Designing a nanobody against Caenorhabditis elegans profilin-1

This site on profilin-1, an actin-binding protein from Caenorhabditis elegans, posed a mixed chemical problem. Valine, proline and phenylalanine side chains lay among lysines, arginines and glutamates, so a binder had to cover greasy surface while accommodating charges of both signs.

Target sequence: MSGWNAYIDTMTAAAPSIKRCAIVGAADGSVWARTEADNVFKASEEELKTFVALFNDVTQVPAKGADIEGVHYVVPRTEESLIFGKKENTGFFAVKTKSAVLIAVYEGPNEVAAQVRKAVESMQTYLNNAGY

Starting nanobody: EVQLVESGGGLVQAGGSLRLFCAASGFTFSDYSMAWLRQAPGKRREWVALISYAGDYDYADSVKDRFTISRDNAKNTVSLQMNSLKPEDTAIYFCAALDSFDSGSTYDYDYWGQGTQVTVSS

Modelled complex:
């Protein structure tokens, strides 16, 4: 297992409501690791390039929302390095590190969102401290 | 004191229309994303529509093209225009607010209204 795949496993184990996730390069959206098999994270190269560019100014994102895996999400809230999106009973958290963007797509009511955020932010902190 | 007060509910025949309003007070309305949710008897509360503080919006697939969410920051209101109503739209409709900037560690709705009943007869 590559080192990046272990981080996918860590996030999905920490928050079982995460259904798909990925680690992508912050500069270009290139996929470093993702969930595979029946839970494949299916975002195109062009979509990911557009998505990671949202972190250039997160304050602009709530006006237009965000698209991941061909799904439009309303973005009711952002923070300096975090984007939160909602669609029906699903949502995502995305966080930026020095070199990467972590994306976790989850299912469940808003009550589970805190667990997903914690899992993704813990990995963000770990990767930043490791120089990524 | 924060208040969200829904109005505009009632009894309507299938195919008809209703407009729901939610009046907000006690907080800076323009900093909040606003949602409508509904709960039919014996069912889980479900998301109907969400409008961000900056104006993006979306709908549950079951109401898309029939319902329209809008907000008026000058009047501190969010509304839901409901057209082509069906009996399955019968529910209590709730207005909810989510702080878009800094409401702590939770990403759940901060405030809820008491709800307004919508009943669609066949």

Numbering runs sequentially along each chain, without an antibody scheme. At the start, the binder's CDR2 lay against target Pro62, His72 and Val74, binder Asp58 and Asp61 formed salt bridges with target Lys87, and CDR3 set Tyr107 against target Phe84, Phe93 and Arg117.

All structures and effects on binding were computed rather than measured. Each candidate was made from, and compared with, the best design so far, called the template.

1. Mutating phenylalanine 101 to tyrosine and aspartate 108 to threonine, both in CDR3, gave a variant predicted to bind worse. Either ring at 101 only grazed target Arg77. Thr108 still rested on target Asn110 and removed a negative charge near target Glu111. CDR3 gained backbone hydrogen bonds, while binder Ser33 lost its bond to the target Pro76 backbone. These mixed changes did not clearly explain the decline, and neither mutation was kept.

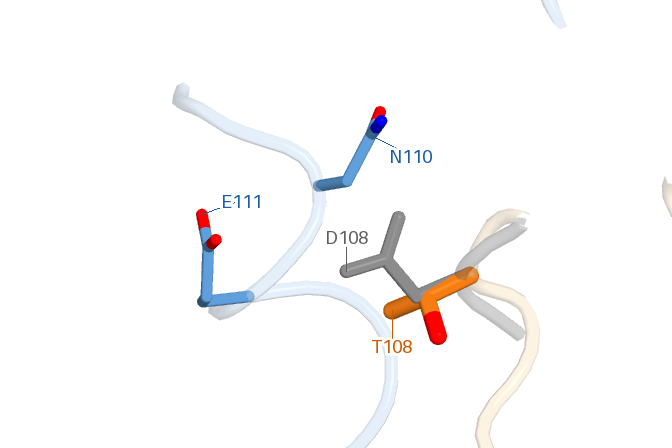
Aspartate 108 to threonine beside target Asn110 and Glu111, with the old side chain gray, the new one orange and target residues blue. The close-ups each come from a single predicted structure, whose polar contacts are dashed; the description keeps to bonds found in a majority of the models.

2. With leucine 50 to tryptophan in CDR2, plus leucine 98 to phenylalanine and serine 105 to aspartate in CDR3, the modelled binder seemed no different in strength. Trp50 kept target Val74 and traded Lys86 for Pro76. Phe98 settled against target Pro76, Arg77 and Phe84, while Asp105 only brushed target Ala114. Binder Ser33 lost target Pro76 and binder Trp47 lost target Lys87, so gains and losses may have cancelled. The template stood.

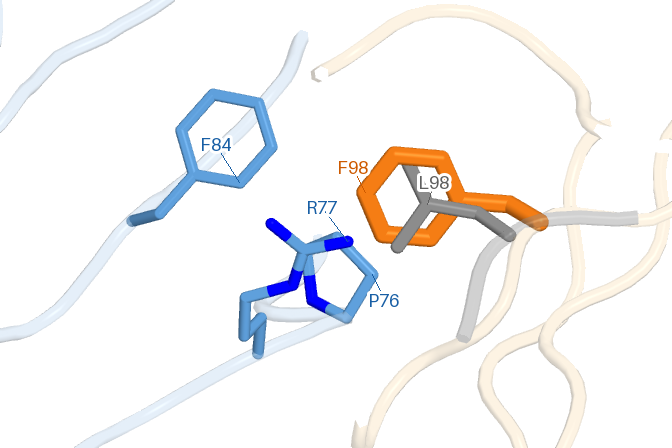
Leucine 98 to phenylalanine, with target Pro76, Arg77 and Phe84.

3. Prediction placed leucine 98 to phenylalanine with serine 105 to histidine above the template. Leu98 had scarcely reached target Pro76, Arg77 and Phe84, whereas the larger, flat ring lay against them. His105, like serine, only skimmed target Arg117, and binder Ser33 again lost its hydrogen bond. Better filling at 98 was the likelier cause, though it was not tested alone. This candidate became the template.

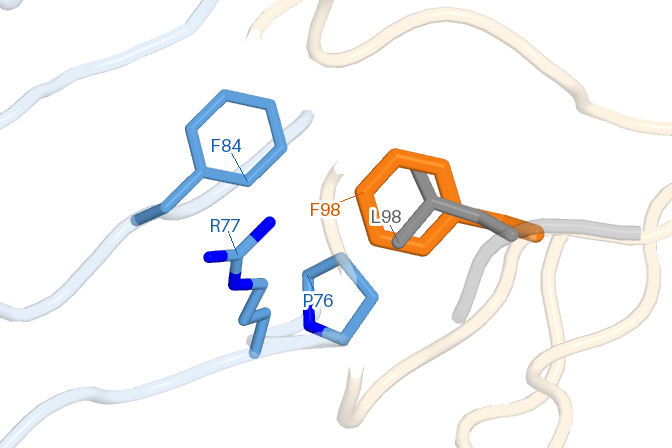
Leucine 98 to phenylalanine beside target Pro76, Arg77 and Phe84.

4. The variant with serine 100 to threonine and histidine 105 to aspartate, both in CDR3, was expected to bind worse. Ser100 had hydrogen-bonded to the backbone of target Pro76, but threonine merely leaned on that residue, and binder Phe98 lost its packing against target Arg77. Asp105 grazed target Ala114. Threonine's extra methyl may have unsettled a snug polar contact. Both mutations were dropped.

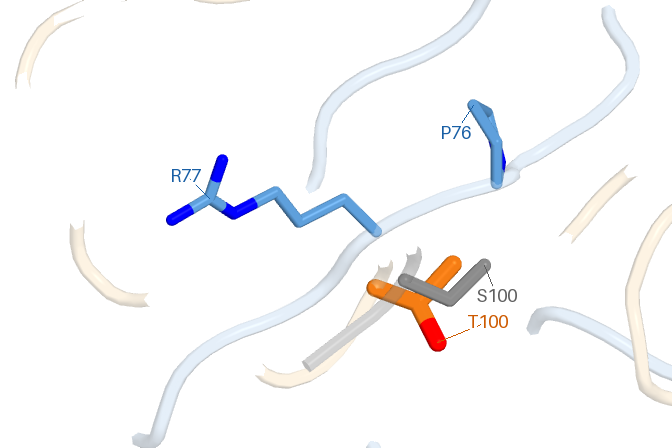
Serine 100 to threonine, with target Pro76 and Arg77.

5. Histidine 105 to glutamate, modelled in the complex, seemed to leave binding unchanged. A glancing contact with target Arg117 became one with Ala114, and binder Tyr107 switched its hydrogen bond from target Glu79 to Arg117. Position 105 was probably too peripheral for the charge to matter much, and the template kept histidine.

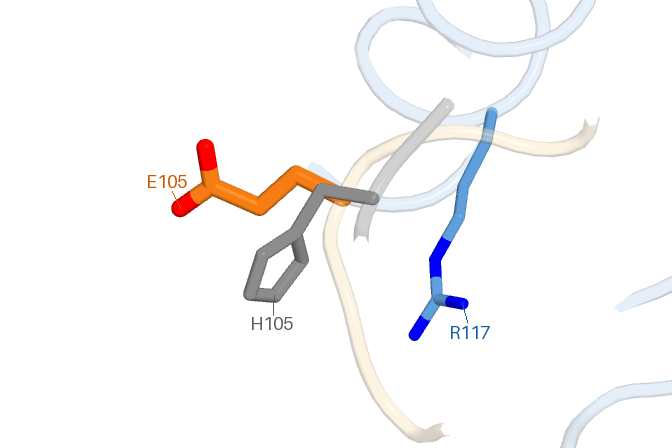
Histidine 105 to glutamate, with target Arg117.

6. Histidine 105 to threonine was computed to be level with the template. Threonine also just brushed target Ala114. Binder Gly104 and Tyr107 gained backbone hydrogen bonds to target Arg77 and Asn110, respectively, while Tyr107 lost its bond to target Glu79. This again suggested a tolerant position, and the mutation was left behind.

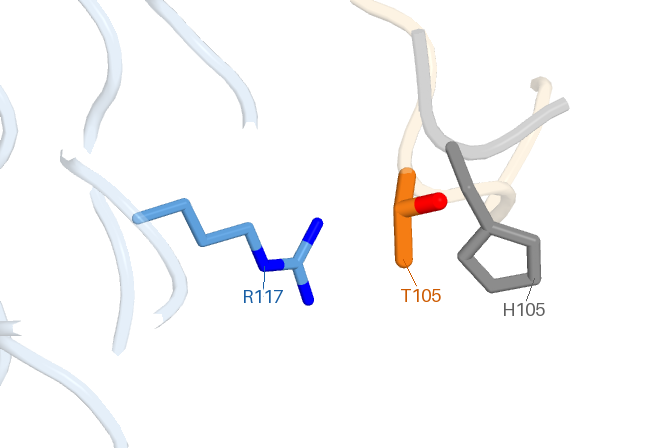
Histidine 105 to threonine, with target Arg117.

7. Combining histidine 105 to aspartate with aspartate 108 to asparagine gave slightly better predicted binding. Asp108 had rested on target Asn110, close to the like charge of target Glu111, whereas neutral Asn108 packed against Glu111 itself. Binder Tyr107 exchanged its hydrogen bond to target Glu79 for bonds to Asn110 and Arg117. Reduced repulsion at 108 may have helped, although Asp105 now sat near target Glu121, and binder Lys64 near target Lys87. Both mutations entered the template.

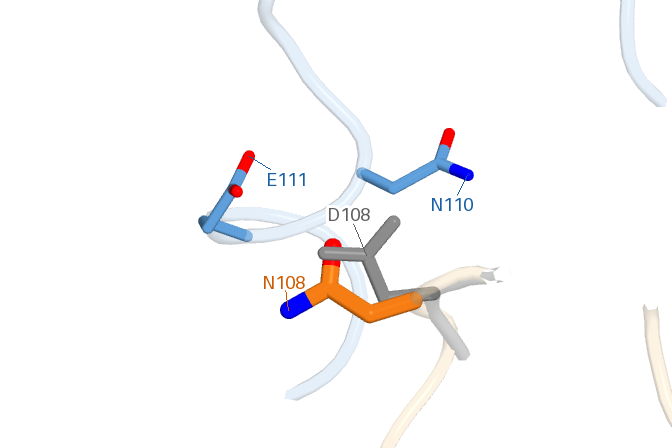
Aspartate 108 to asparagine, with target Asn110 and Glu111.

8. The leucine 50 to methionine variant seemed, as modelled, an equally strong binder. Leucine had contacted target Val74, and the longer, flexible methionine reached Pro76 as well. Binder Tyr107 also picked up target Ala114. The added nonpolar contact brought no clear benefit, so the template stayed.

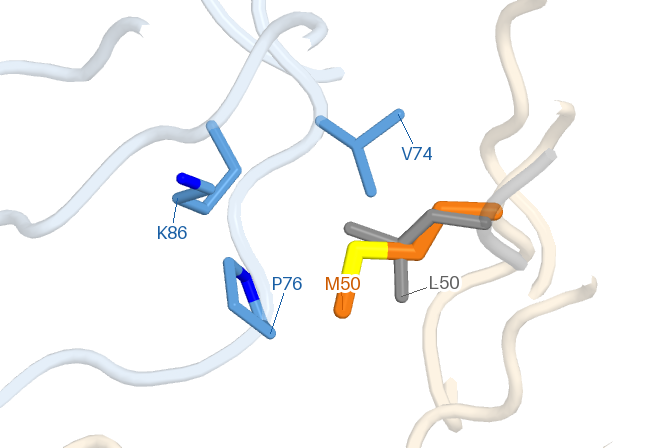
Leucine 50 to methionine, with target Val74, Pro76 and Lys86.

9. Alanine 54 to serine in CDR2, with asparagine 108 to aspartate, fell slightly below the template in the predictions. Ser54 sat on target Pro62 and Ala63 as alanine had, but its hydroxyl gained no bond to the target. Asp108 hydrogen-bonded to target Asn110 while restoring the charge near target Glu111. Either could have carried a small cost, and neither was kept.

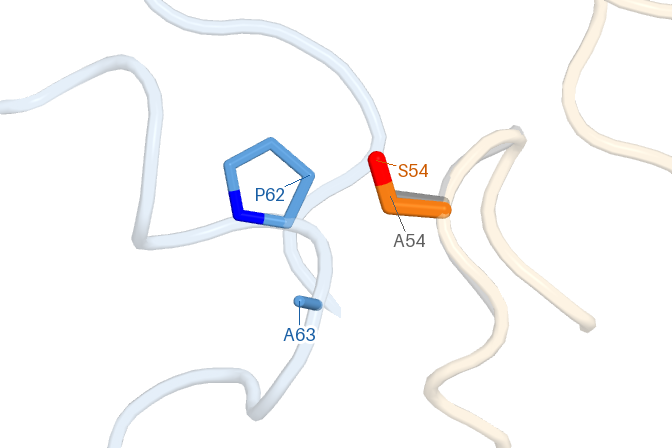
Alanine 54 to serine, with target Pro62 and Ala63.

10. The variant with tyrosine 57 to phenylalanine, in CDR2, was predicted to bind about equally. Both rings made only marginal contact with target His72 and Val74, so the hydroxyl apparently contributed little. Binder Asn108 gained a hydrogen bond to target Glu111, but the template was unchanged.

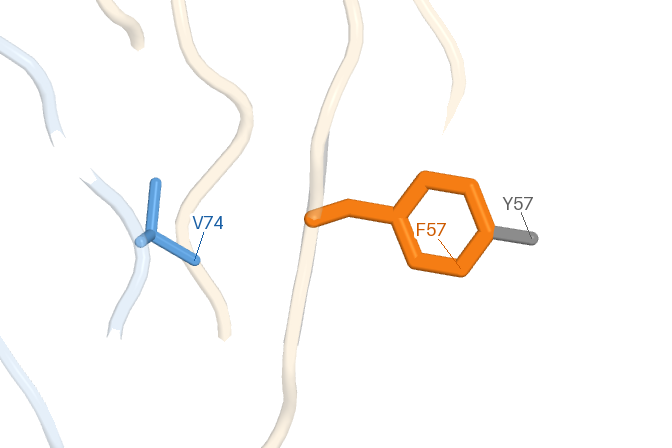
Tyrosine 57 to phenylalanine, with target Val74.

11. Modelled together, leucine 50 to methionine and tyrosine 57 to phenylalanine seemingly made a slightly stronger binder. Met50 again added target Pro76 to its Val74 contact, and Phe57 stayed at the fringe of target His72 and Val74. Each had been neutral alone, so small effects may have added up, though the contacts showed no cooperation. Both were carried forward.

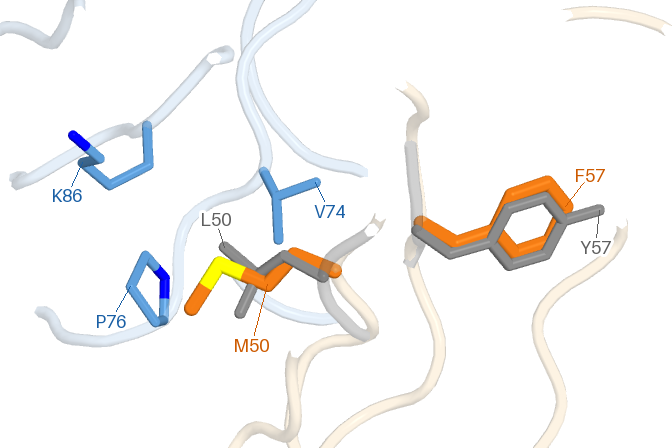
Leucine 50 to methionine and tyrosine 57 to phenylalanine, with target Val74, Pro76 and Lys86.

12. Computation put phenylalanine 57 to tryptophan on a par with the template. Even this larger ring only skimmed target His72 and Val74, although binder Asp56 gained packing against His72. Extra bulk seemed to find little to cover, and Phe57 stayed.

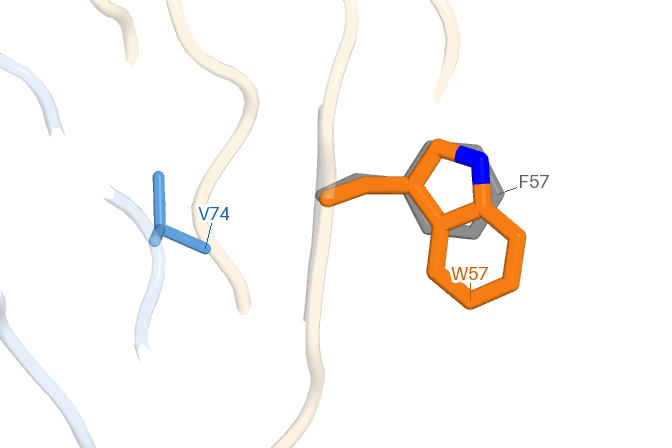
Phenylalanine 57 to tryptophan, with target Val74.

13. With asparagine 108 to aspartate and tyrosine 111 to histidine, both in CDR3, binding was expected to be about the same. Position 108 gave up its packing and hydrogen bond with target Glu111 for similar contacts with target Asn110, which perhaps offset the returning repulsion. Binder residue 111 made no lasting target contact in either form. Neither mutation was adopted.

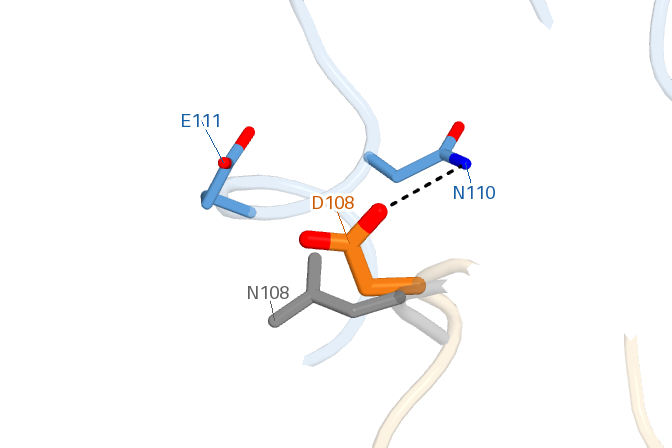
Asparagine 108 to aspartate, with target Asn110 and Glu111.

14. Threonine 106 to serine in CDR3, with asparagine 108 to aspartate, appeared no stronger or weaker when modelled. Residue 106 bonded to target Arg77 through its backbone, which serine preserved. Asp108 lost the asparagine's contacts with target Glu111 and rested on target Asn110 without a hydrogen bond, so the penalty for its charge was probably small. The template was retained.

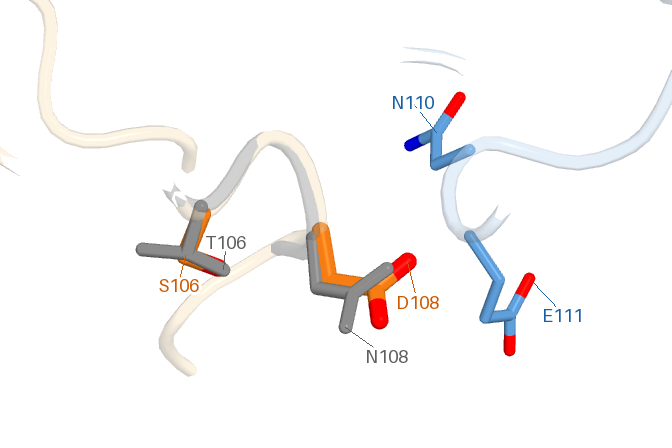
Asparagine 108 to aspartate and threonine 106 to serine, with target Asn110 and Glu111.

The best design was candidate 11, predicted to bind far better than the start, with a confidently modelled interface. It carried Met50, Phe57, Phe98, Asp105 and Asn108.

Final sequence: EVQLVESGGGLVQAGGSLRLFCAASGFTFSDYSMAWLRQAPGKRREWVAMISYAGDFDYADSVKDRFTISRDNAKNTVSLQMNSLKPEDTAIYFCAAFDSFDSGDTYNYDYWGQGTQVTVSS

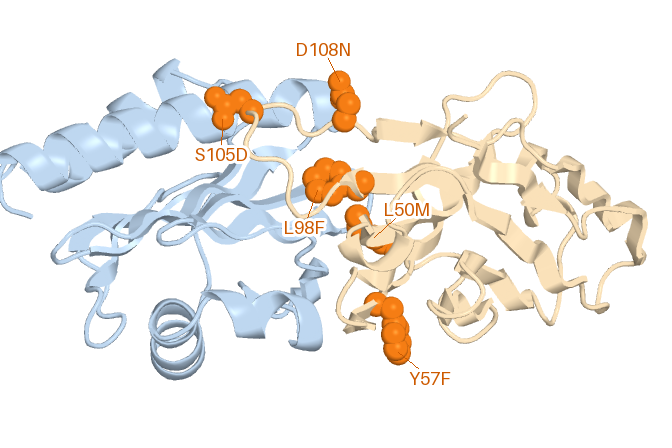
The whole final complex, with the target pale blue, the binder pale orange and side chains that differ from the start as orange spheres.

Overall, the predictions favored nonpolar cover for target Val74, Pro76, Phe84 and Phe93, supplied by aromatic binder residues at 98 and 107 and, more marginally, Met50 paired with Phe57. Around that core, binder Asp58 and Asp61 paired with target Lys87, while binder Trp47, Ser52 and Asp56 contacted target Glu88, Pro62 and His72, respectively. These binder residues, like Tyr107, were never varied, so their importance was inferred from contacts alone.

The predictions also leaned toward serine at binder position 100, alanine at 54 and, weakly, asparagine at 108, while positions 57 and 105 tolerated several side chains. The changes to avoid, each seen only alongside another mutation, were threonine at 100, serine at 54, and tyrosine at 101 combined with threonine at 108.